Side-chain requirements for an antibody against a Bacteroides DUF3244 protein

A protein surface that mixes acidic and hydrophobic groups makes conflicting demands on a binder. Carboxylates are costly to remove from water unless they receive polar partners, whereas aromatic and aliphatic side chains are best covered by close nonpolar packing. The site considered here, on a DUF3244 domain-containing protein from Bacteroides, presents both kinds of group across its strands and loops, and the binder is an antibody Fv. All structures and outcomes described here come from computational prediction, and none from measurement.

Target sequence: MKTTFLLSLLFALFSLNICAEQMVFVKQINLKKSLKGKGQQQPGTRSLEPLDVFAYFNPDAAALSINLDCVYTDVTVSVKSILTGETIQSELYFTPTDIFVNMSGVENGKYLLEISFGETLLSGEFSIE

Starting antibody: VH: QVQLQESGPGLVKPSETLSLTCTVSGFDVSYRMWHWVRQAPGKGLEWLGVITYLGTTTYNTPFTSRLTISVDTSKNQFSLKLSSVTAADTAVYYCARNKQKALGHWGQGTLVTVSS VL: EIVLTQSPDFQSVTPKEKVTITCRASQSVNILLHWYQQKPDQSPKLLIKHIKTLESGIPSRFSGSGSGTDFTLTINSLEAEDAATYYCQQSTSYPWTFGQGTKLEIK

Here is the predicted structure of the unmutated complex.
């Protein structure tokens, strides 16, 4: 009786974990804008308009997707571990329209996505589970 | 405030080339991505293609041999040319601006009739 | 190519009622599913992008939901001005495609 109960409890806990992981959906990353340096804006900046950049993480594909509506000549995309502060990846893109970042093999945890161009820094948190 | 306005001939003969221009105001055409969409009378919306700020184009499959989308930065315009038209190409043609992979600003549309 | 199938094709509705329009995709579209309203003799207008993000100026009675392949546009407490044709659209892959449309009329 004790052995049967213990096995049932372990099975129930395992089943709950499997179900929770199967319900993870693609989520938009909430990007927040900050200005690098002294708060100067680039020429033609539309500071009162919605963000020109959209990002989401697809856990099934293990990939970040970043889409830009406006041309920027130099765009740096970085991923940092929130727990350790370590930079996992950082790449520079020239005049991108769509950026895909492969996160395969990256450990489960909480991460900070950073996107910088000109005087603008965008950042948002996402989780790999 | 972004505004888009389609212009061009309302009547085109079969086998000829349909040519439309979208005039953009309130935004520099060279910094964004632009789409063409059409709607046959009483029918649904059909996406035709896009041009990016890199000058690259992608066209809907049935149109790859007949469709050209281009930009004229000096006039702040982008254009559509559709060759070898038939009555099936009769539609209202819309220009639209890309917004985070949706179509956020639309022109008023212009009816093009293909008839002899 | 990703086919979007809307339901119903047509609905006659009473003001103040809740209206639900569905859109089913032939394959997953991630979050790149959008809704448009088109009134007679007018251009389409973007209502909702990315499943559930309401565009500026759109009344809060409009909402979007769903995931993967099944999506819903909801109008809570229909107004007379909501009589229009509604389209879903995907931008996950080229070519971009629209649903066939759902026409709403006021009874």

Antibody residues carry the prefix HC for the heavy chain or LC for the light chain, and residues without a prefix belong to the target. Numbering runs sequentially along each chain and follows no antibody scheme. Each variant is made from the current lead and compared with it, beginning with the starting antibody.

In the starting model, the heavy chain meets the acidic residues D52, D69 and D98, along with the loop residues C70, V71, P96 and T97. The light chain lies over V26, Q28, F54, Y56 and N58, and shares the ring of F54 with CDR-H3.

The first variant combines HC Y53V with HC K101L and is predicted to weaken binding greatly. In the current lead, HC Y53 of CDR-H2 rests against D69, C70, V71, P96 and T97 and hydrogen bonds to the backbone of L68 and P96. HC K101 of CDR-H3 lies against N67 and forms a salt bridge with D98. Valine lacks the reach and hydroxyl of tyrosine, and leucine has no charge to offer an aspartate. Either change could be responsible, since the variant yields no reliable bound structure in which to examine them.

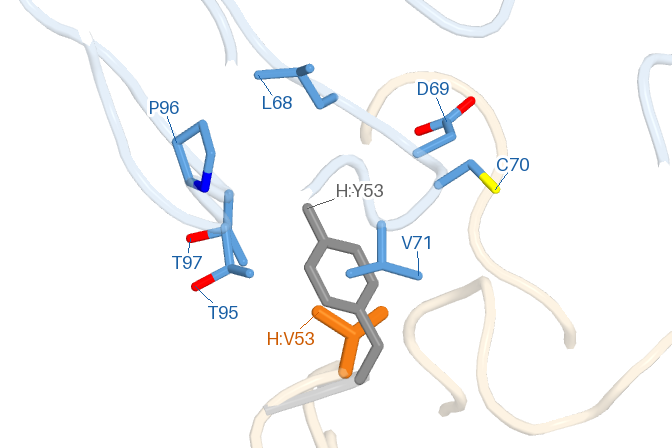
HC Y53V is shown near target L68, C70, V71 and P96, with the variant laid onto the earlier pose, the old side chain in gray, the new one in orange and target residues in blue. Here and below, any dashes link polar atoms that lie close in one sampled model; the discussion ignores those that don't recur across predictions.

Pairing HC N98Q with LC L32N also gives a large predicted loss. Before the edits, HC N98 hydrogen bonds to D69 and LC L32 contacts F54; afterwards the antibody cannot be placed with confidence. The extra methylene of glutamine may misalign the amide, while asparagine would put a polar group against an aromatic ring. The two effects cannot be separated here.

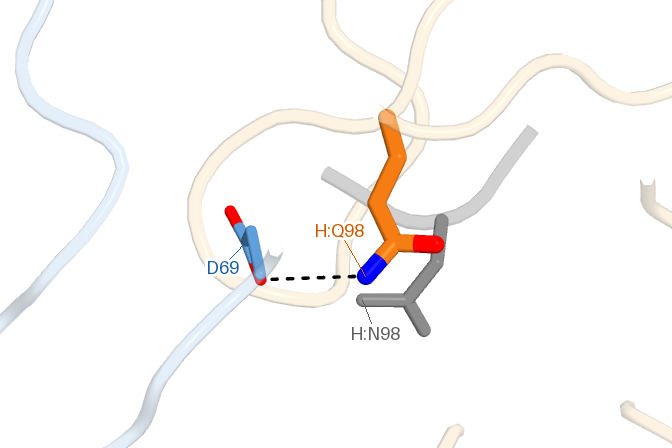
HC N98Q is shown beside target D69.

HC L54H, in CDR-H2, is expected to enhance affinity. The leucine only grazes T95 and T97, whereas histidine settles against T95 and hydrogen bonds to both its side chain and its backbone. A polar ring probably suits this threonine-bearing loop because it can engage groups that a hydrocarbon cannot. This variant becomes the current lead.

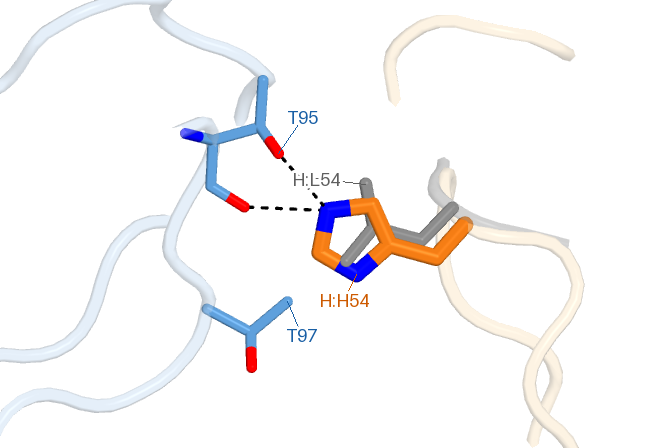
HC L54H is shown with target T95 and T97.

With HC K99Y, the modelled interaction is essentially unchanged. This CDR-H3 lysine makes only marginal contact with D69, and the tyrosine leans on P50 instead. Proximity to an aspartate apparently does not make a lysine valuable in itself, and the new packing brings no evident net benefit. The edit is not kept.

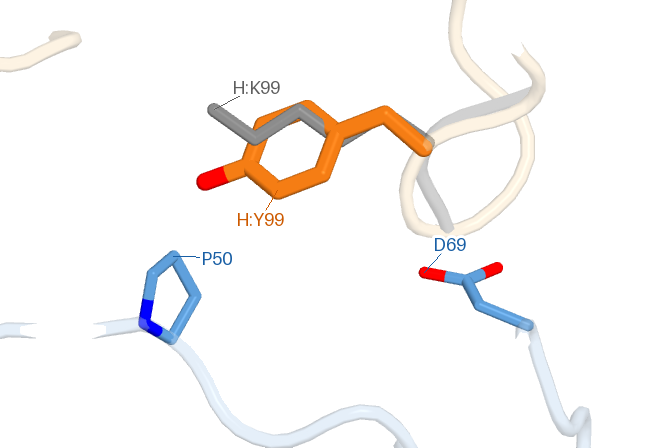
HC K99Y is shown with target P50 and D69.

HC R32V comes out far behind in the prediction. The CDR-H1 arginine forms a salt bridge with D52 and touches C70, and valine preserves only the latter contact. Packing is also lost elsewhere, between HC M33 and D69 and between LC S67 and F25. The likely cost is that D52 loses its countercharge, perhaps with some shift in how the antibody sits.

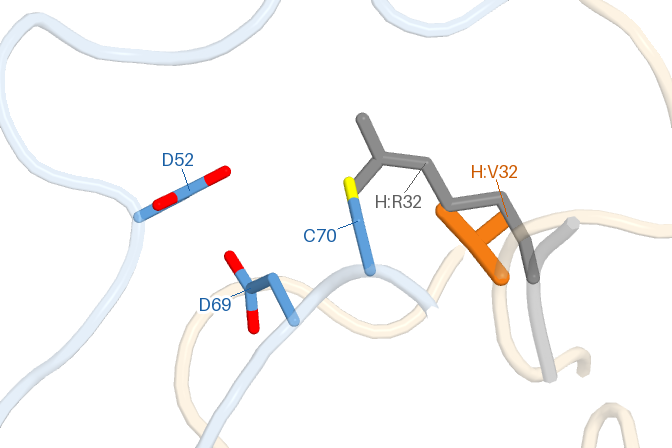
HC R32V is shown among target D52, D69 and C70.

The CDR-L2 edit LC K52S leaves predicted affinity about where it was. Neither lysine nor serine makes a persistent contact with the target, which is consistent with a position indifferent to this change in length and charge. The current lead retains its lysine.

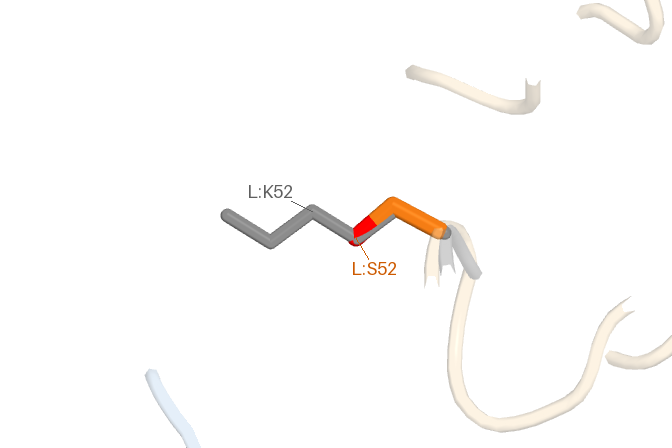
LC K52S is shown with no target residue near enough to be drawn.

When HC K101F and LC H50Y are introduced together, the modelled interaction gets much weaker. The current lead uses HC K101 to pair with D98 and LC H50 to contact F54, but no dependable binding arrangement emerges for the variant. Phenylalanine cannot form the salt bridge, and tyrosine may be too large for the space that histidine occupies. Both replacements of HC K101 so far accompany a second edit, so the importance of this lysine is plausible but not isolated.

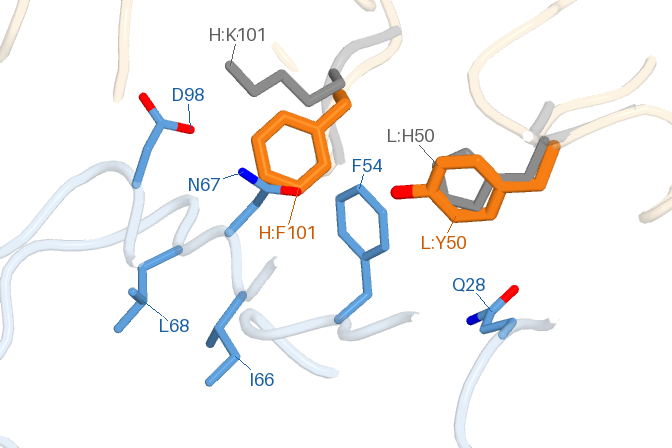
HC K101F and LC H50Y, laid onto the earlier pose, are shown near target Q28, F54, N67 and D98.

LC H50N alone is expected to reduce affinity sharply. The histidine lies against F54, and with asparagine in its place the complex is no longer modelled with confidence. Asparagine can mimic some of the hydrogen bonding of histidine, but it is shorter and has no aromatic face. This single edit shows that the position is sensitive and suggests that the fit of the imidazole ring matters.

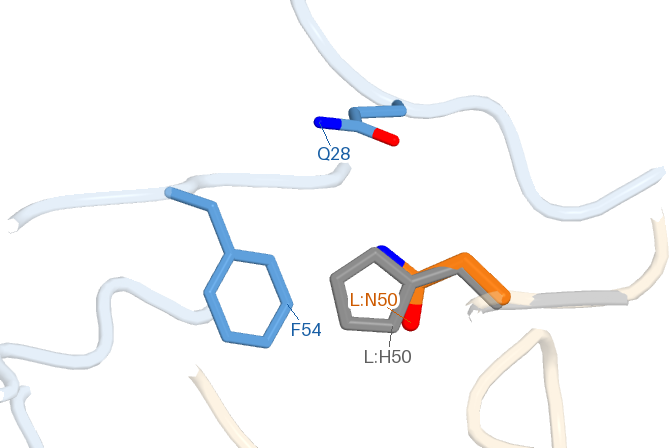
LC H50N, laid onto the earlier pose, is shown with target Q28 and F54.

HC Q100W, in CDR-H3, is predicted to weaken binding. The glutamine hydrogen bonds to the backbone of L51, contacts F54, and uses its own backbone to bond with D69. Tryptophan keeps all of these, adding packing against L51 and a further hydrogen bond to D69. The contacts therefore do not explain the loss, and they illustrate that a more extensive interface need not be a more favorable one.

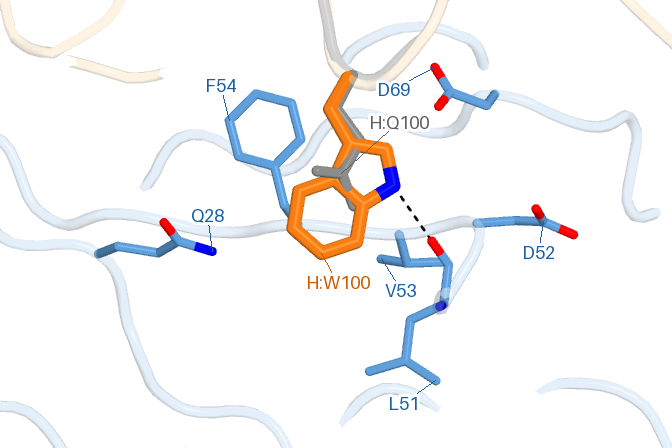
HC Q100W is shown with target residues including L51, F54 and D69.

LC I31M comes out level with the current lead in the prediction. In that lead, the CDR-L1 isoleucine covers V26, Q28 and Y56. Methionine keeps V26 and Y56 and exchanges Q28 for F54, while the neighboring LC N30 gains contact with Y56. One hydrophobic arrangement seems to replace another of similar worth, and isoleucine stays.

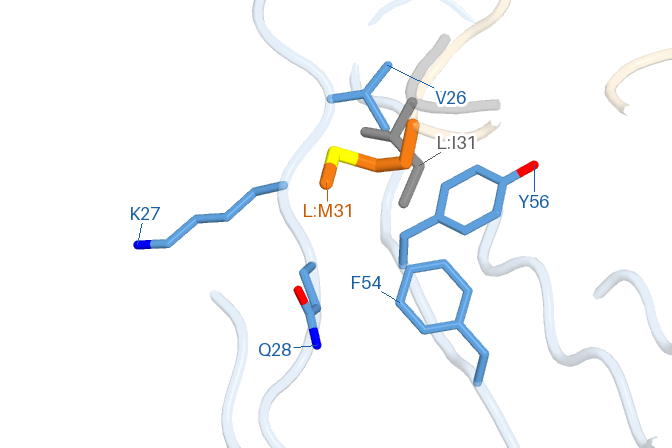
LC I31M is shown against target V26, Q28, F54 and Y56.

A large predicted loss follows from combining HC Y53R with LC I31V. In the current lead, HC Y53 hydrogen bonds to the backbone of C70 and P96 and nestles against C70, V71 and T97, while LC I31 covers V26, Q28 and Y56. The variant has no trustworthy pose for comparison. A flexible, charged arginine may be a poor substitute for a flat ring between these loops, although the shorter reach of valine could also contribute.

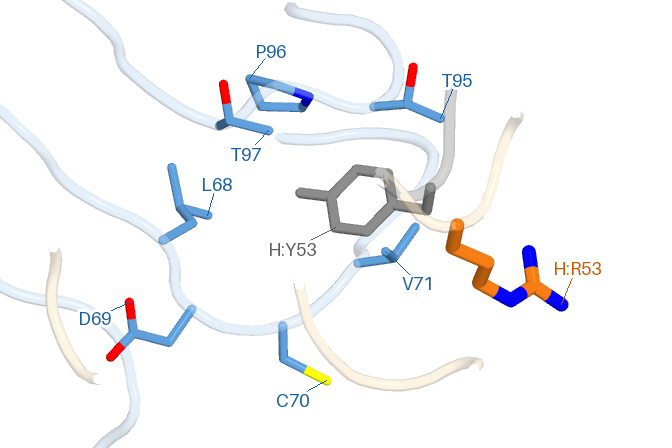
HC Y53R is shown near target C70, V71, P96 and T97.

HC R32I is expected to reduce affinity, though less severely than valine at the same position. Isoleucine likewise keeps the contact with C70 and forfeits the salt bridge to D52. The additional packing losses seen with valine do not appear, which may account for the milder outcome. Together, the two variants suggest that hydrophobic contact here cannot replace the charge pairing of arginine.

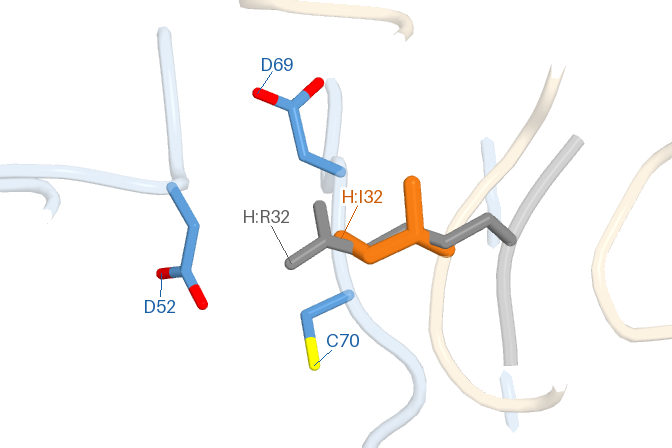
HC R32I is shown with target D52, D69 and C70.

With LC N30L, in CDR-L1, the modelled interaction gets stronger. Asparagine touches V26 and hydrogen bonds to N58, whereas leucine gives up that bond and packs against both V26 and Y56. The bond from HC H54 to the side chain of T95 also disappears from the model. A hydrogen bond near solvent often contributes little because water competes for it, so covering more of the nonpolar patch is probably the better exchange. LC N30L joins HC L54H in the current lead.

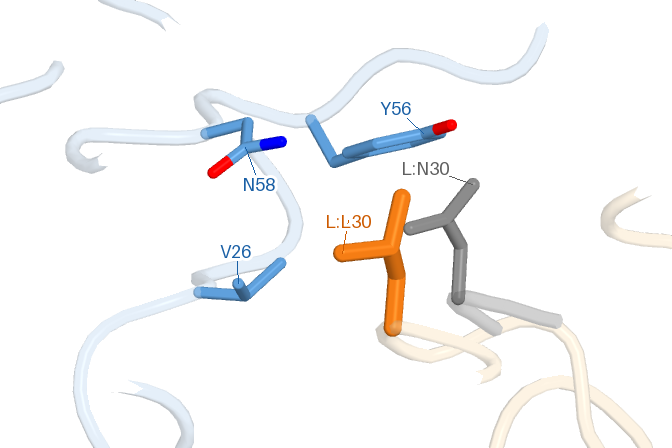
LC N30L is shown with target V26, Y56 and N58.

At the adjacent position, LC I31L makes no appreciable difference to predicted binding. Leucine retains the contacts of isoleucine with V26, Q28 and Y56 and also reaches K27 and F54. Elsewhere, HC H54 regains its bond to the T95 side chain and HC Q100 gains one to the backbone of V53. These additions yield no clear advantage, and the edit is not carried forward.

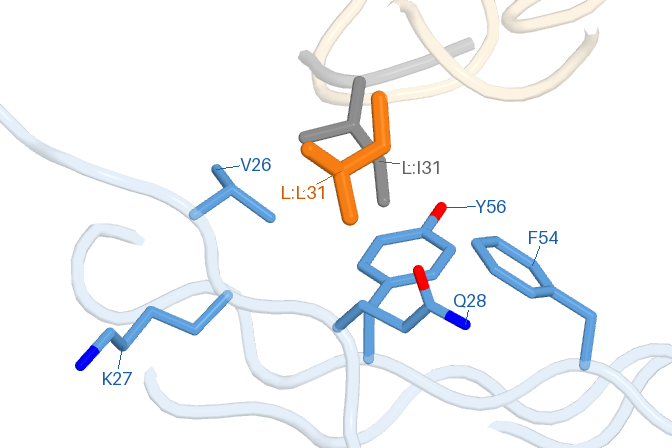
LC I31L is shown among target V26, K27, Q28, F54 and Y56.

LC I31W falls far behind in the prediction. Tryptophan contacts V26, F54 and Y56, losing the contact that isoleucine makes with Q28. HC H54 recovers its bond to the T95 side chain, but LC L30 no longer reaches Y56. Methionine touches the same target residues as tryptophan without penalty, so the likelier cause is the bulk of the rigid indole, which may crowd the patch and displace the neighboring leucine.

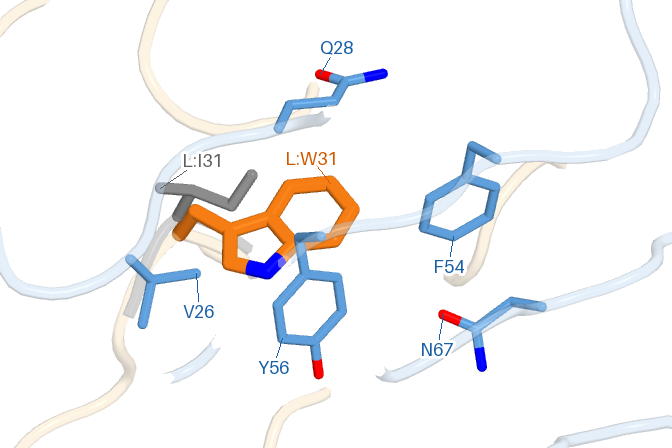
LC I31W is shown with target V26, Q28, F54, Y56 and N67.

The combination of HC Y31E and HC H54N is predicted to strengthen binding. Like the tyrosine it replaces, HC E31 rests against V71 and forms a backbone-to-backbone hydrogen bond with it. HC N54 keeps the bond to the T95 backbone and trades the packing of histidine for a bond to the T95 side chain. The compact amide may suit this threonine better, but the glutamate could also contribute in ways that its unchanged contacts do not reveal, so neither edit can take the credit alone. Both are kept.

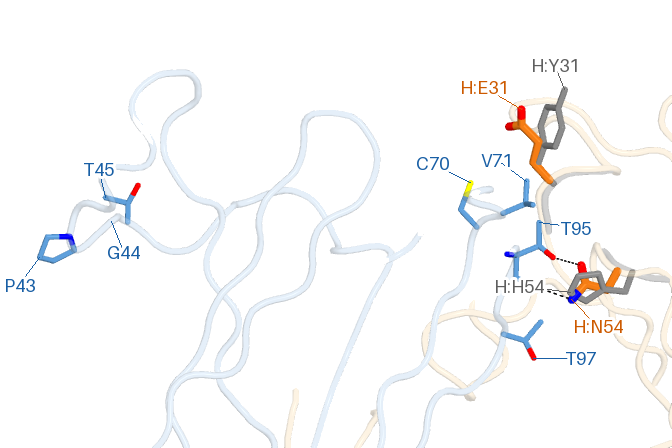
HC Y31E and HC H54N are shown with target residues including C70, V71, T95 and T97.

The best design overall thus differs from the starting antibody by HC Y31E, HC L54N (by way of histidine) and LC N30L. It comes out far ahead of the start in the prediction, and its interface is modelled with confidence.

Final antibody: VH: QVQLQESGPGLVKPSETLSLTCTVSGFDVSERMWHWVRQAPGKGLEWLGVITYNGTTTYNTPFTSRLTISVDTSKNQFSLKLSSVTAADTAVYYCARNKQKALGHWGQGTLVTVSS VL: EIVLTQSPDFQSVTPKEKVTITCRASQSVLILLHWYQQKPDQSPKLLIKHIKTLESGIPSRFSGSGSGTDFTLTINSLEAEDAATYYCQQSTSYPWTFGQGTKLEIK

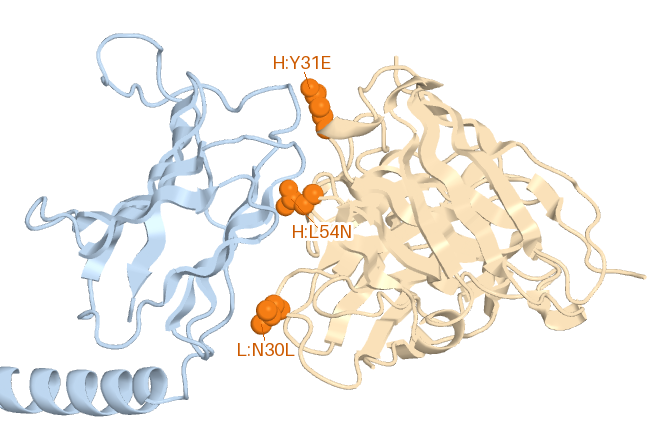
The whole final complex is shown with the target in pale blue, the antibody in pale orange and the side chains that differ from the start as orange spheres.

Against the acidic part of this site, the predictions favor charged and polar partners. The clearest case is arginine at HC 32, paired with D52, where both branched hydrophobic replacements bring a predicted loss. HC K101 pairs with D98 and HC N98 bonds to D69, and both are worth preserving, although the evidence comes only from paired edits. Glutamine is preferred to tryptophan at HC 100, between L51, F54 and D69. Along the neighboring loops, the favored arrangement has tyrosine at HC 53, again on paired evidence, a hydrogen-bonding side chain such as asparagine or histidine at HC 54 facing T95, and a backbone bond from HC 31 to V71, which glutamate maintains.

Over V26, F54 and Y56, the predictions favor close packing by side chains of moderate size: leucine at LC 30, isoleucine, leucine or methionine at LC 31, and histidine at LC 50, with leucine retained at LC 32. The changes to avoid are those that leave the target's aspartates without their partners, replace the LC H50 ring with a small amide, or put tryptophan at LC 31 or HC 100, however plausible its contacts appear.